Side-chain recognition of a Bacillota helix-turn-helix protein by a minibinder

A phenylalanine near the C-terminus of the target, a helix-turn-helix protein from Bacillota, lay against a tyrosine, an isoleucine and a leucine from the first helix of a 79-residue minibinder. The same binder helix reached the target's basic N-terminal segment, while arginines of the third helix faced a partly acidic surface.

Target sequence: MERKHVDKYKKIGQAIKETRKAKGLSQADLAKKIGMSKSYISKIEAPNTDKPFSLEILFDISEALDVPITSFFRYIDKI

Starting binder sequence: SNLPPELRPVNAAQLREFLKYADILFELAEGEISDPRVLRRERRRLKAVLRRMARRGKSAAEFNRAMRRFMRRVRAEYA

Computed backbone of the complex, before any changes:
Amino acid sequence: MERKHVDKYKKIGQAIKETRKAKGLSQADLAKKIGMSKSYISKIEAPNTDKPFSLEILFDISEALDVPITSFFRYIDKI
Amino acid sequence: SNLPPELRPVNAAQLREFLKYADILFELAEGEISDPRVLRRERRRLKAVLRRMARRGKSAAEFNRAMRRFMRRVRAEYA
């Protein structure tokens, strides 16, 4: 059942990566801000990610990057 | 205008966009909240809140804060 959202997680990961880079943060910087490993951030951002991540993590990332959570949905088509 | 876009009142096109983002948030919440009746009811309630905020001239920044607060409450109560 979680697989039905795989494409959305991939597109959210892409948006997170671009937002992080635009803010001048490394993956390690973001990981430290949210209390996760660099490897965890790398997996979230990977173009082939199949890792569902919780809404709590998504809110944590939006706070750490100081952007609205909805900015992470910009690549999701046909909402 | 001197106002940043996120401080301007949400217009009709932006409201439609925020309503689609609410749908995405609740699709992702399916991984954390098992009761489809709760998901359906709370999705409708969030959309009603967003429509009311648009009628009251609320800004995109206010929309984002309301969505974050709403989703955190739903997860705390039903996850």
């Amino acid at each position: 059942m979680e697989r039905k959202h795989v494409d959305k997680y991939k597109k959210i990961g892409q948006a997170i990566k671009e937002t992080r880079k635009a803010k001048g943060l490394s993956q390690a910087d973001l990981a430290k801000k949210i209390g996760m490993s660099k490897s965890y951030i790398s997996k979230i951002e990977a173009p082939n990610t199949d890792k569902p991540f919780s809404l709590e993590i998504l809110f944590d990332i939006s706070e750490a990057l100081d952007v609205p959570i909805t900015s992470f949905f910009r690549y999701i088509d046909k909402i | 205008s001197n106002l940043p876009p996120e401080l301007r009142p949400v217009n009709a096109a932006q409201l439609r966009e925020f309503l689609k983002y609410a749908d995405i948030l609740f699709e992702l919440a399916e991984g954390e909240i098992s009761d489809p009746r709760v998901l359906r009811r709370e999705r409708r309630r969030l959309k009603a809140v967003l429509r009311r905020m648009a009628r009251r001239g609320k800004s995109a920044a206010e929309f984002n804060r309301a969505m974050r607060r709403f989703m955190r409450r739903v997860r705390a109560e039903y996850a």

All structures and binding effects described here were computed rather than measured. Each trial altered the best design so far, the incumbent, and was judged against it.

The first trial combined Y21F and L28I in the binder's first helix. Tyr21 had touched target Thr70, Phe73 and Ile79, and Leu28 had met target Tyr9, Ile12 and Leu55. The substitutions were predicted to be about neutral for affinity, and the incumbent stayed. Phe21 lay against target Ile69, Thr70 and Phe73, while Ile28 kept only Leu55. Some rearrangement was apparently tolerable when both side chains remained hydrophobic.

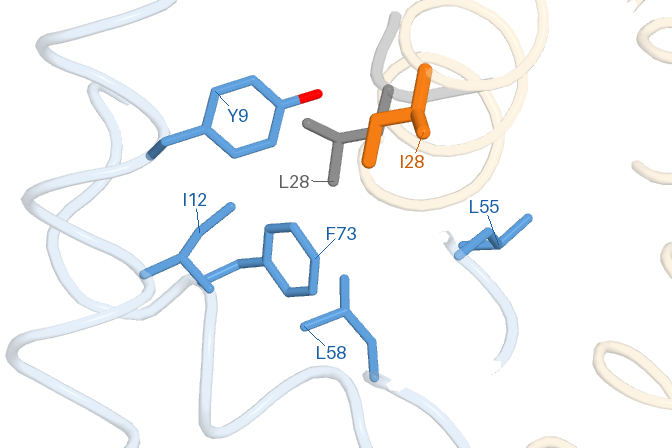
L28I near target Tyr9, Ile12 and Leu55, with the old side chain gray, the new one orange and target residues blue. The close-ups each come from a single predicted structure, whose polar contacts are dashed; the text goes by what most predictions agree on, which may be fewer bonds.

The second trial introduced I24V and L25K. Both original residues had rested on target Phe73, with Ile24 also reaching target Ile76 and Ile79. With this pair, modelled binding weakened greatly, and the binder could not be placed reliably. A charge beside the phenyl ring was a plausible cause, although shortening the isoleucine may have contributed.

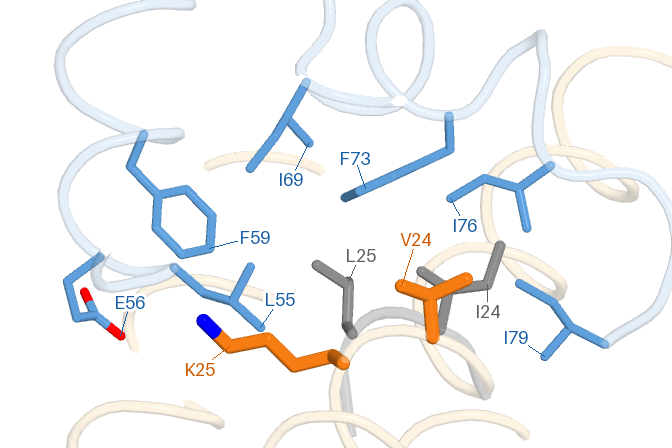
I24V and L25K with target Leu55, Phe73, Ile76 and Ile79.

The third trial paired K20W with E32V. Binder Lys20 had touched target Ile79, while Glu32 had met target Ser54 and Leu55 and hydrogen-bonded to the latter's backbone. The computed verdict was worse binding. Trp20 reached target Ile76, Asp77 and Lys78, but Val32 made no lasting contact and binder Ile24 lost target Ile79. Either the missing hydrogen bond or the bulky indole could have been responsible.

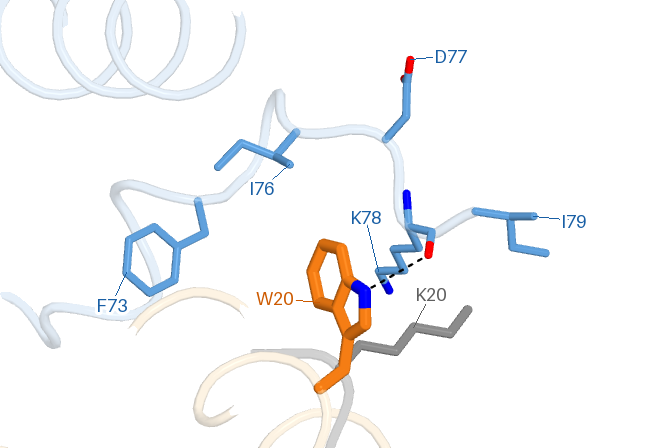
K20W beside target Ile76, Asp77, Lys78 and Ile79.

The fourth trial made E30Y and N64I. Binder Glu30 had formed a salt bridge with target Lys4 and a hydrogen bond with His5; Asn64, in the third helix, had only grazed target Pro68 and Thr70. Predicted association was on par with the incumbent, which was retained. Tyr30 found no steady partner, whereas Ile64 settled against target Thr70 and binder Glu32 gained a hydrogen bond to target Ser54. Gains and losses may have cancelled.

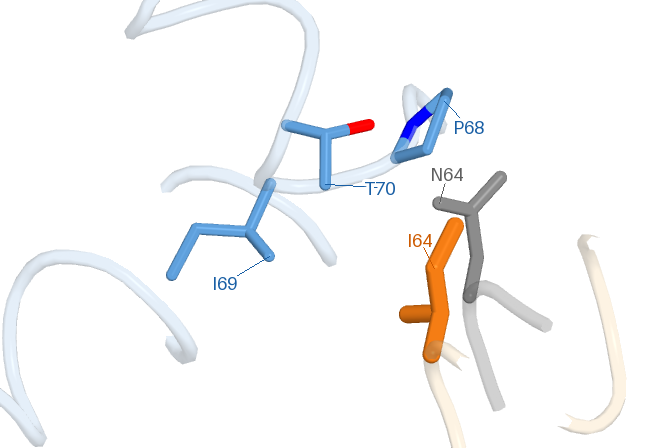
N64I beside target Pro68, Ile69 and Thr70.

In the fifth trial, Y21E and L28K replaced the tyrosine on target Phe73 and the leucine among target Tyr9, Ile12 and Leu55. The modelled interface became far weaker, with no dependable arrangement of the chains. Since these positions had accepted hydrophobic replacements, the likely penalty was the cost of stripping water from charged groups.

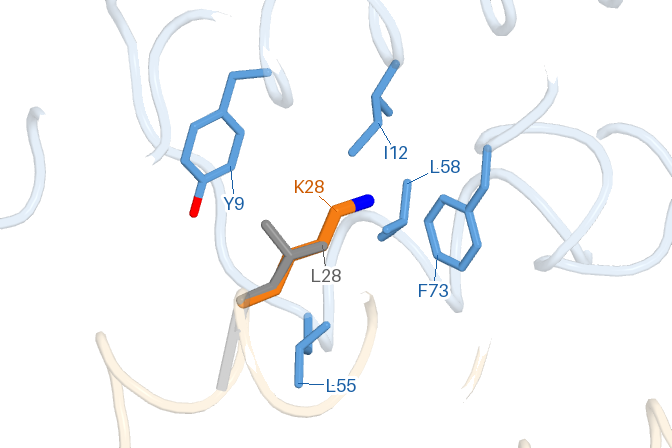
L28K, overlaid on the incumbent's pose, with target Tyr9, Ile12 and Leu55.

The sixth trial joined I24W to R72I. Binder Ile24 had fitted against target Phe73, Ile76 and Ile79, and Arg72 had formed a salt bridge with target Glu63. The substitutions reduced predicted affinity and left the binding geometry uncertain. Tryptophan may have been too large, and isoleucine could not replace an ion pair, but the effects were not separable.

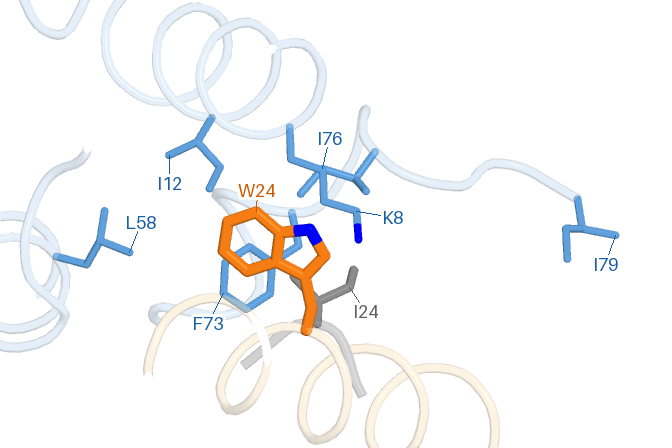
I24W with target Ile12, Phe73, Ile76 and Ile79.

The seventh trial used K20A and L28R, replacing the lysine beside target Ile79 and the leucine against target Tyr9, Ile12 and Leu55. Once these were introduced, binding was expected to weaken sharply. No trustworthy complex emerged. As in the fifth trial, a charge at binder position 28 probably conflicted with its nonpolar surroundings, though the loss of Lys20 could also have mattered.

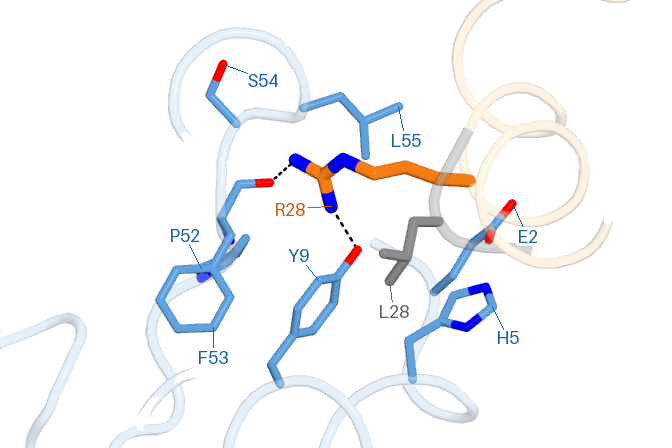
L28R with target His5, Tyr9, Phe53 and Leu55.

The eighth trial combined K20I and M67K. Binder Lys20 had leaned on target Ile79, while Met67 had scarcely reached target Thr70. The predicted verdict was much worse binding, without a settled pose. The original contacts did little to explain so large a loss; the methionine may have supported the binder's own fold.

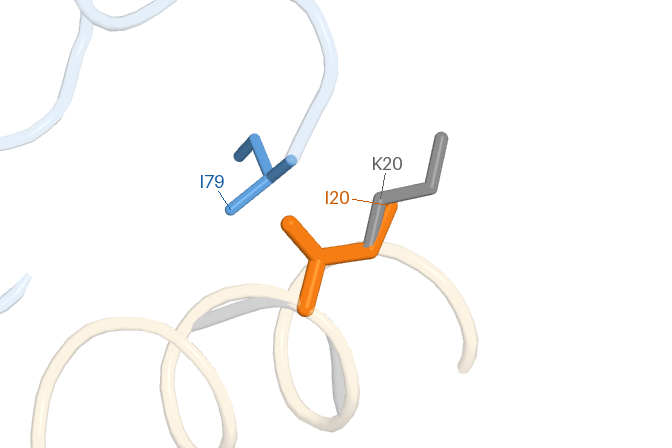
K20I, overlaid on the incumbent's pose, beside target Ile79.

The ninth trial made I24R and E32D, altering the isoleucine against target Phe73, Ile76 and Ile79 and the glutamate bonded to the backbone of target Leu55. Computed association was strongly disfavored relative to the incumbent, and new contacts could not be assigned. Arginine presumably suited the hydrophobic patch poorly, and aspartate may have been too short for the hydrogen bond.

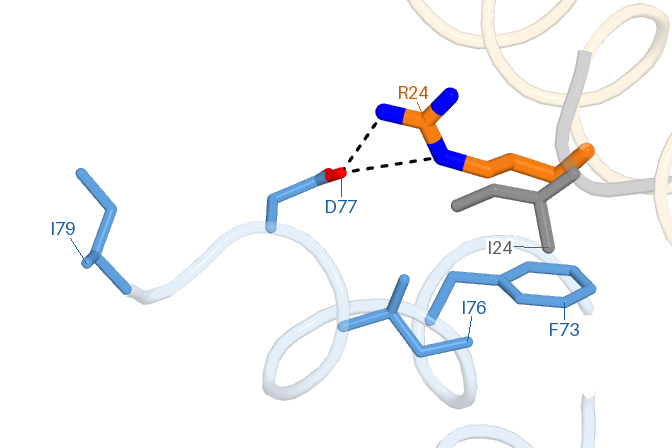
I24R with target Phe73, Ile76, Asp77 and Ile79.

The tenth trial introduced E27N and R68P. Binder Glu27 had touched target His5, made a backbone hydrogen bond with it and paired with target Lys8. Arg68 had lain on target Phe59 and formed a salt bridge with Glu63. The predicted interface became far stronger, and this variant became the incumbent. Asn27 retained the His5 interactions and still touched Lys8, Pro68 stayed against Phe59, and binder Lys20 gained a hydrogen bond to the backbone of target Ile76. Both salt bridges were gone, so the contacts did not readily explain the gain. Compact side chains may have seated the helices better, but neither substitution could be credited alone.

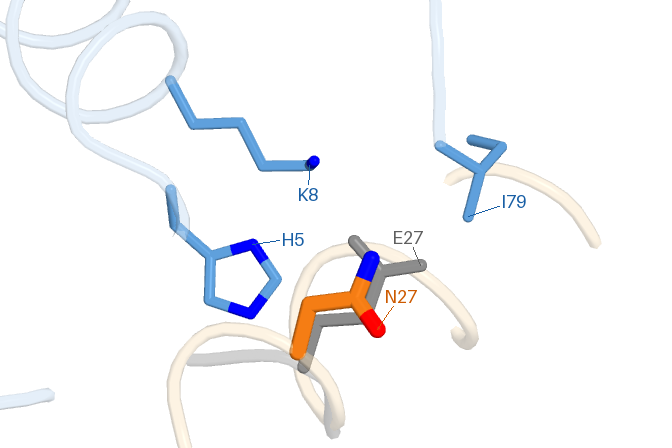
E27N with target His5, Lys8 and Ile79.

The eleventh trial added L25H and E30S to this new background, where binder Leu25 touched target Phe73 and Glu30 hydrogen-bonded to target His5. The substitutions greatly reduced predicted affinity, and the binder's placement became unreliable. A polar imidazole was probably a poor partner for the phenyl ring, and serine may have fallen short of His5.

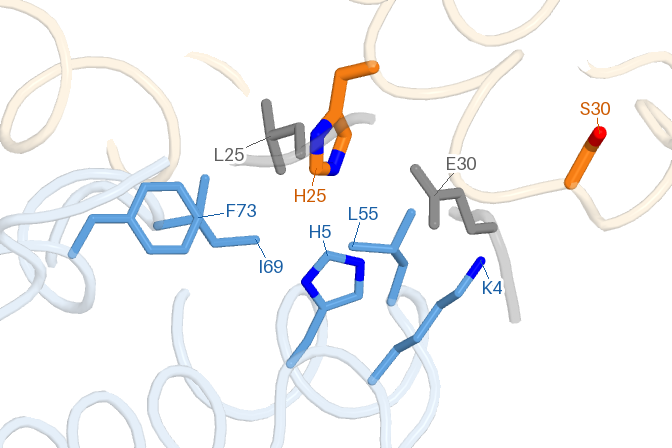
L25H and E30S, overlaid on the incumbent's pose, with target Lys4, His5, Leu55 and Phe73.

The twelfth trial paired K20I with E32Y. Binder Lys20 and Glu32 had hydrogen-bonded to the target backbone at Ile76 and Leu55, respectively, and touched Ile79 and Ser54. With both replaced, computed binding weakened greatly. Ile20 met target Ile79 and Tyr32 met Leu55, but those hydrogen bonds disappeared, as did the one between binder Asn27 and target His5. Nonpolar contact seemingly could not replace these directional interactions.

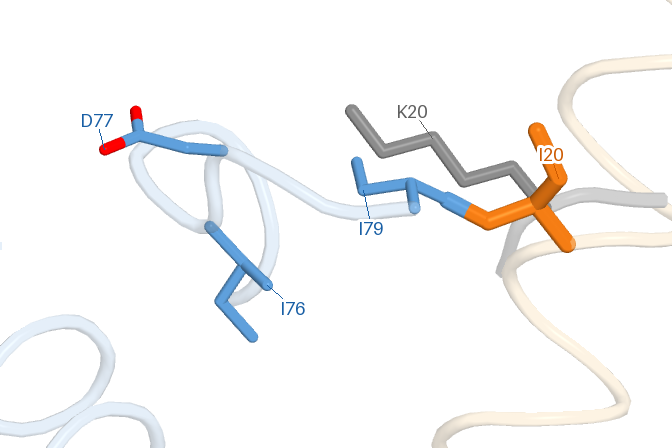
K20I beside target Ile76, Asp77 and Ile79.

The thirteenth trial made R72N and R75K in the third helix. Arg72 had bridged target Glu56 and Glu63 and touched Phe59; Arg75 had paired with target Glu56 and touched Leu55. The modelled verdict was worse binding. Asn72 kept only Phe59 and Lys75 only Leu55, suggesting that the helix had lost useful attraction to the acidic surface.

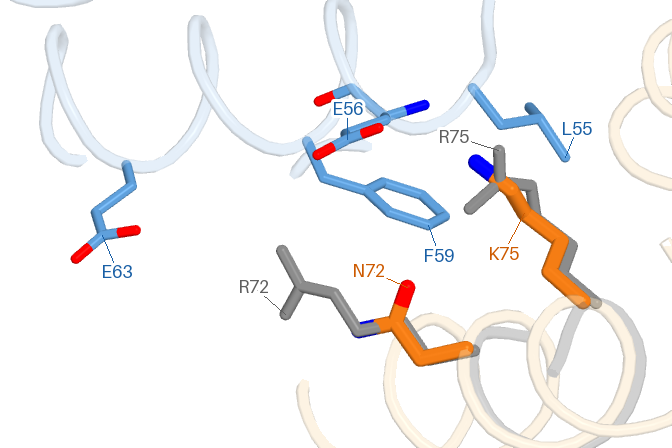
R72N and R75K with target Leu55, Glu56, Phe59 and Glu63.

The fourteenth trial combined E17Q and R75L. Binder Glu17 had no persistent target contact, while Arg75 had engaged target Leu55 and Glu56. Predicted association was favored over the incumbent, and both substitutions were carried forward. Gln17 also lacked a steady partner, and Leu75 lay against target Leu55. Binder Met71 regained a contact with target Phe59 that had lapsed in the tenth trial, and Arg72 added a salt bridge to target Asp60. The ion pair at position 75 thus appeared dispensable, pointing to Arg72 as the likelier loss in the preceding trial, although a contribution from E17Q could not be excluded.

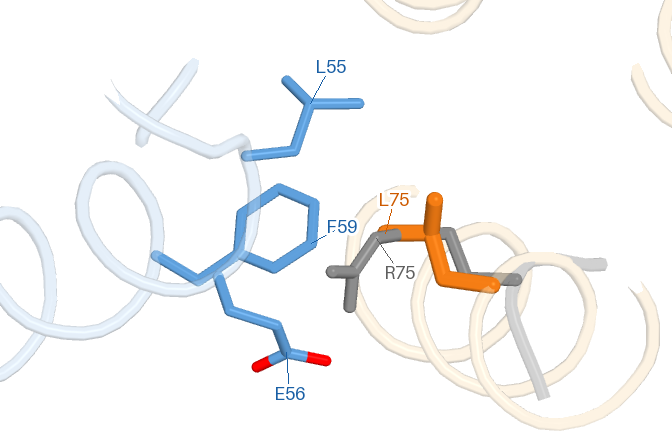
R75L beside target Leu55, Glu56 and Phe59.

The fifteenth trial introduced E30M and N64S. Binder Glu30 had engaged target Lys4 and His5, and Asn64 by now touched target Pro68 and hydrogen-bonded to Thr70. The computed interface became weaker. Met30 held no steady contact, Ser64 kept only Pro68, and binder Asn27 lost target His5. Unlike isoleucine in the fourth trial, serine perhaps offered nothing to offset removal of the glutamate.

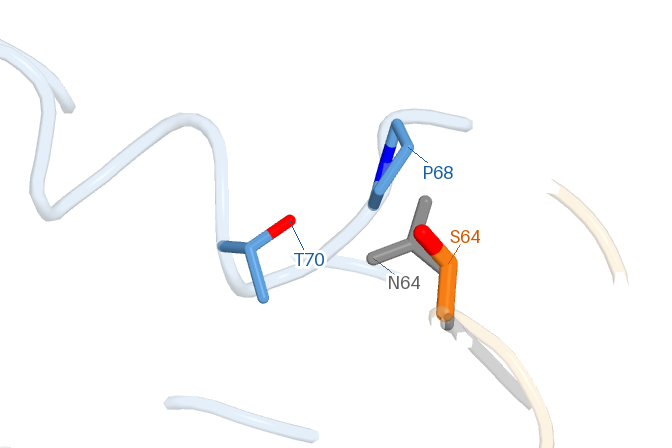
N64S beside target Pro68 and Thr70.

The sixteenth trial made N27H and E30K. Both original residues had hydrogen-bonded to target His5, and Glu30 had also paired with target Lys4. The substitutions were predicted to reduce affinity severely. His27 touched and hydrogen-bonded to His5, but Lys30 had no stable partner and the binder shifted position. Repulsion from the target's basic N-terminal segment was a reasonable, if unproven, explanation.

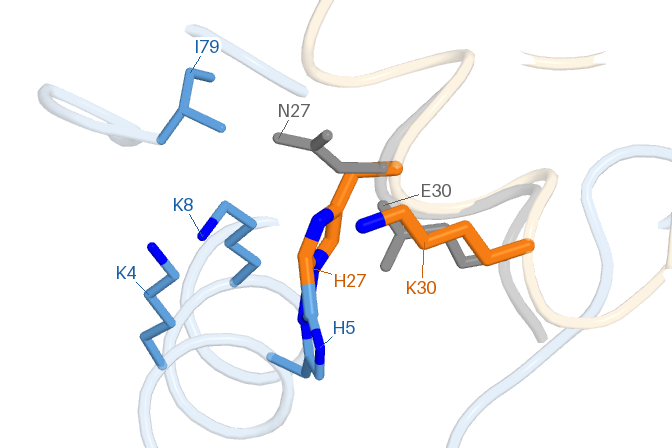
N27H and E30K with target Lys4, His5 and Lys8.

The seventeenth trial joined L25V to R72Y. Binder Leu25 had touched target Phe73, while Arg72 had lain across target Phe59 and formed salt bridges with Glu56, Asp60 and Glu63. With this pair, binding was expected to weaken greatly. Val25 still reached Phe73 and also met target Leu55, whereas Tyr72 retained only Phe59. The lost salt bridges were the likelier cause, though valine is also less favorable than leucine in a helix.

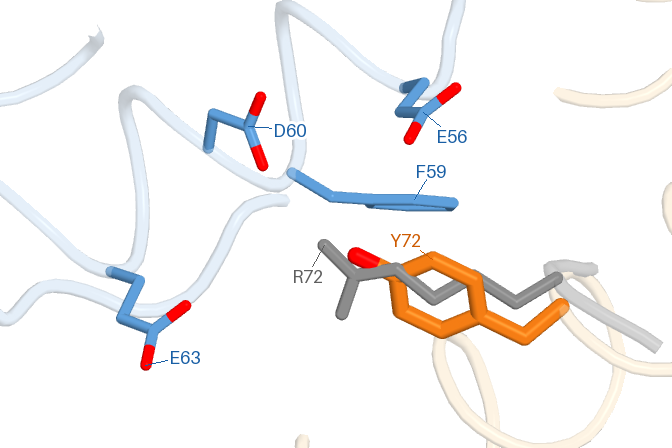
R72Y with target Glu56, Phe59, Asp60 and Glu63.

The best design overall came from the fourteenth trial. It carried E17Q, E27N, R68P and R75L, and its confidently predicted interface ranked far above that of the start.

Final binder sequence: SNLPPELRPVNAAQLRQFLKYADILFNLAEGEISDPRVLRRERRRLKAVLRRMARRGKSAAEFNRAMPRFMRRVLAEYA

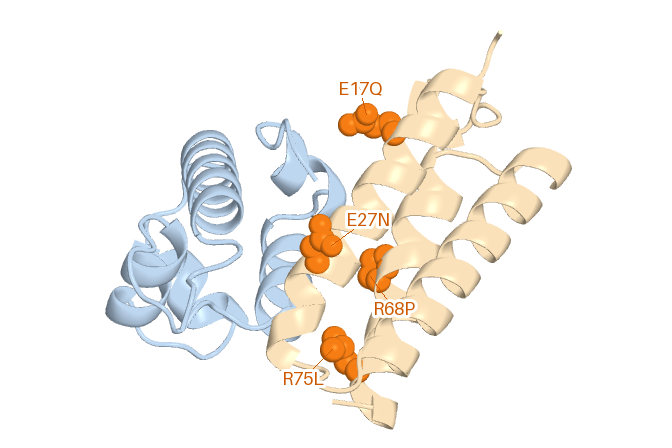
The whole final complex, with the target pale blue, the binder pale orange and side chains that differ from the start as orange spheres.

The predictions favored a hydrophobic face on the binder's first helix: an aromatic ring at position 21, with Ile24 and Leu25, around target Phe73, and leucine or isoleucine at 28 toward target Leu55. At its edges they favored Lys20 near the target's C-terminus, Asn27 and Glu30 toward its basic N-terminal segment, and Glu32 at the backbone of target Leu55, although Glu30 was replaceable in one pairing. On the third helix, the preferred arrangement set Asn64 by target Thr70, Pro68 and Met71 against target Phe59, Leu75 against target Leu55, and Arg72 among target Glu56, Asp60 and Glu63.

Because substitutions came in pairs, these individual preferences remained inferences. The predictions disfavored variants that put charged or polar groups into the hydrophobic face, resized Ile24, placed lysine at binder position 30 or 67, or gave up Lys20, Glu32 or Arg72.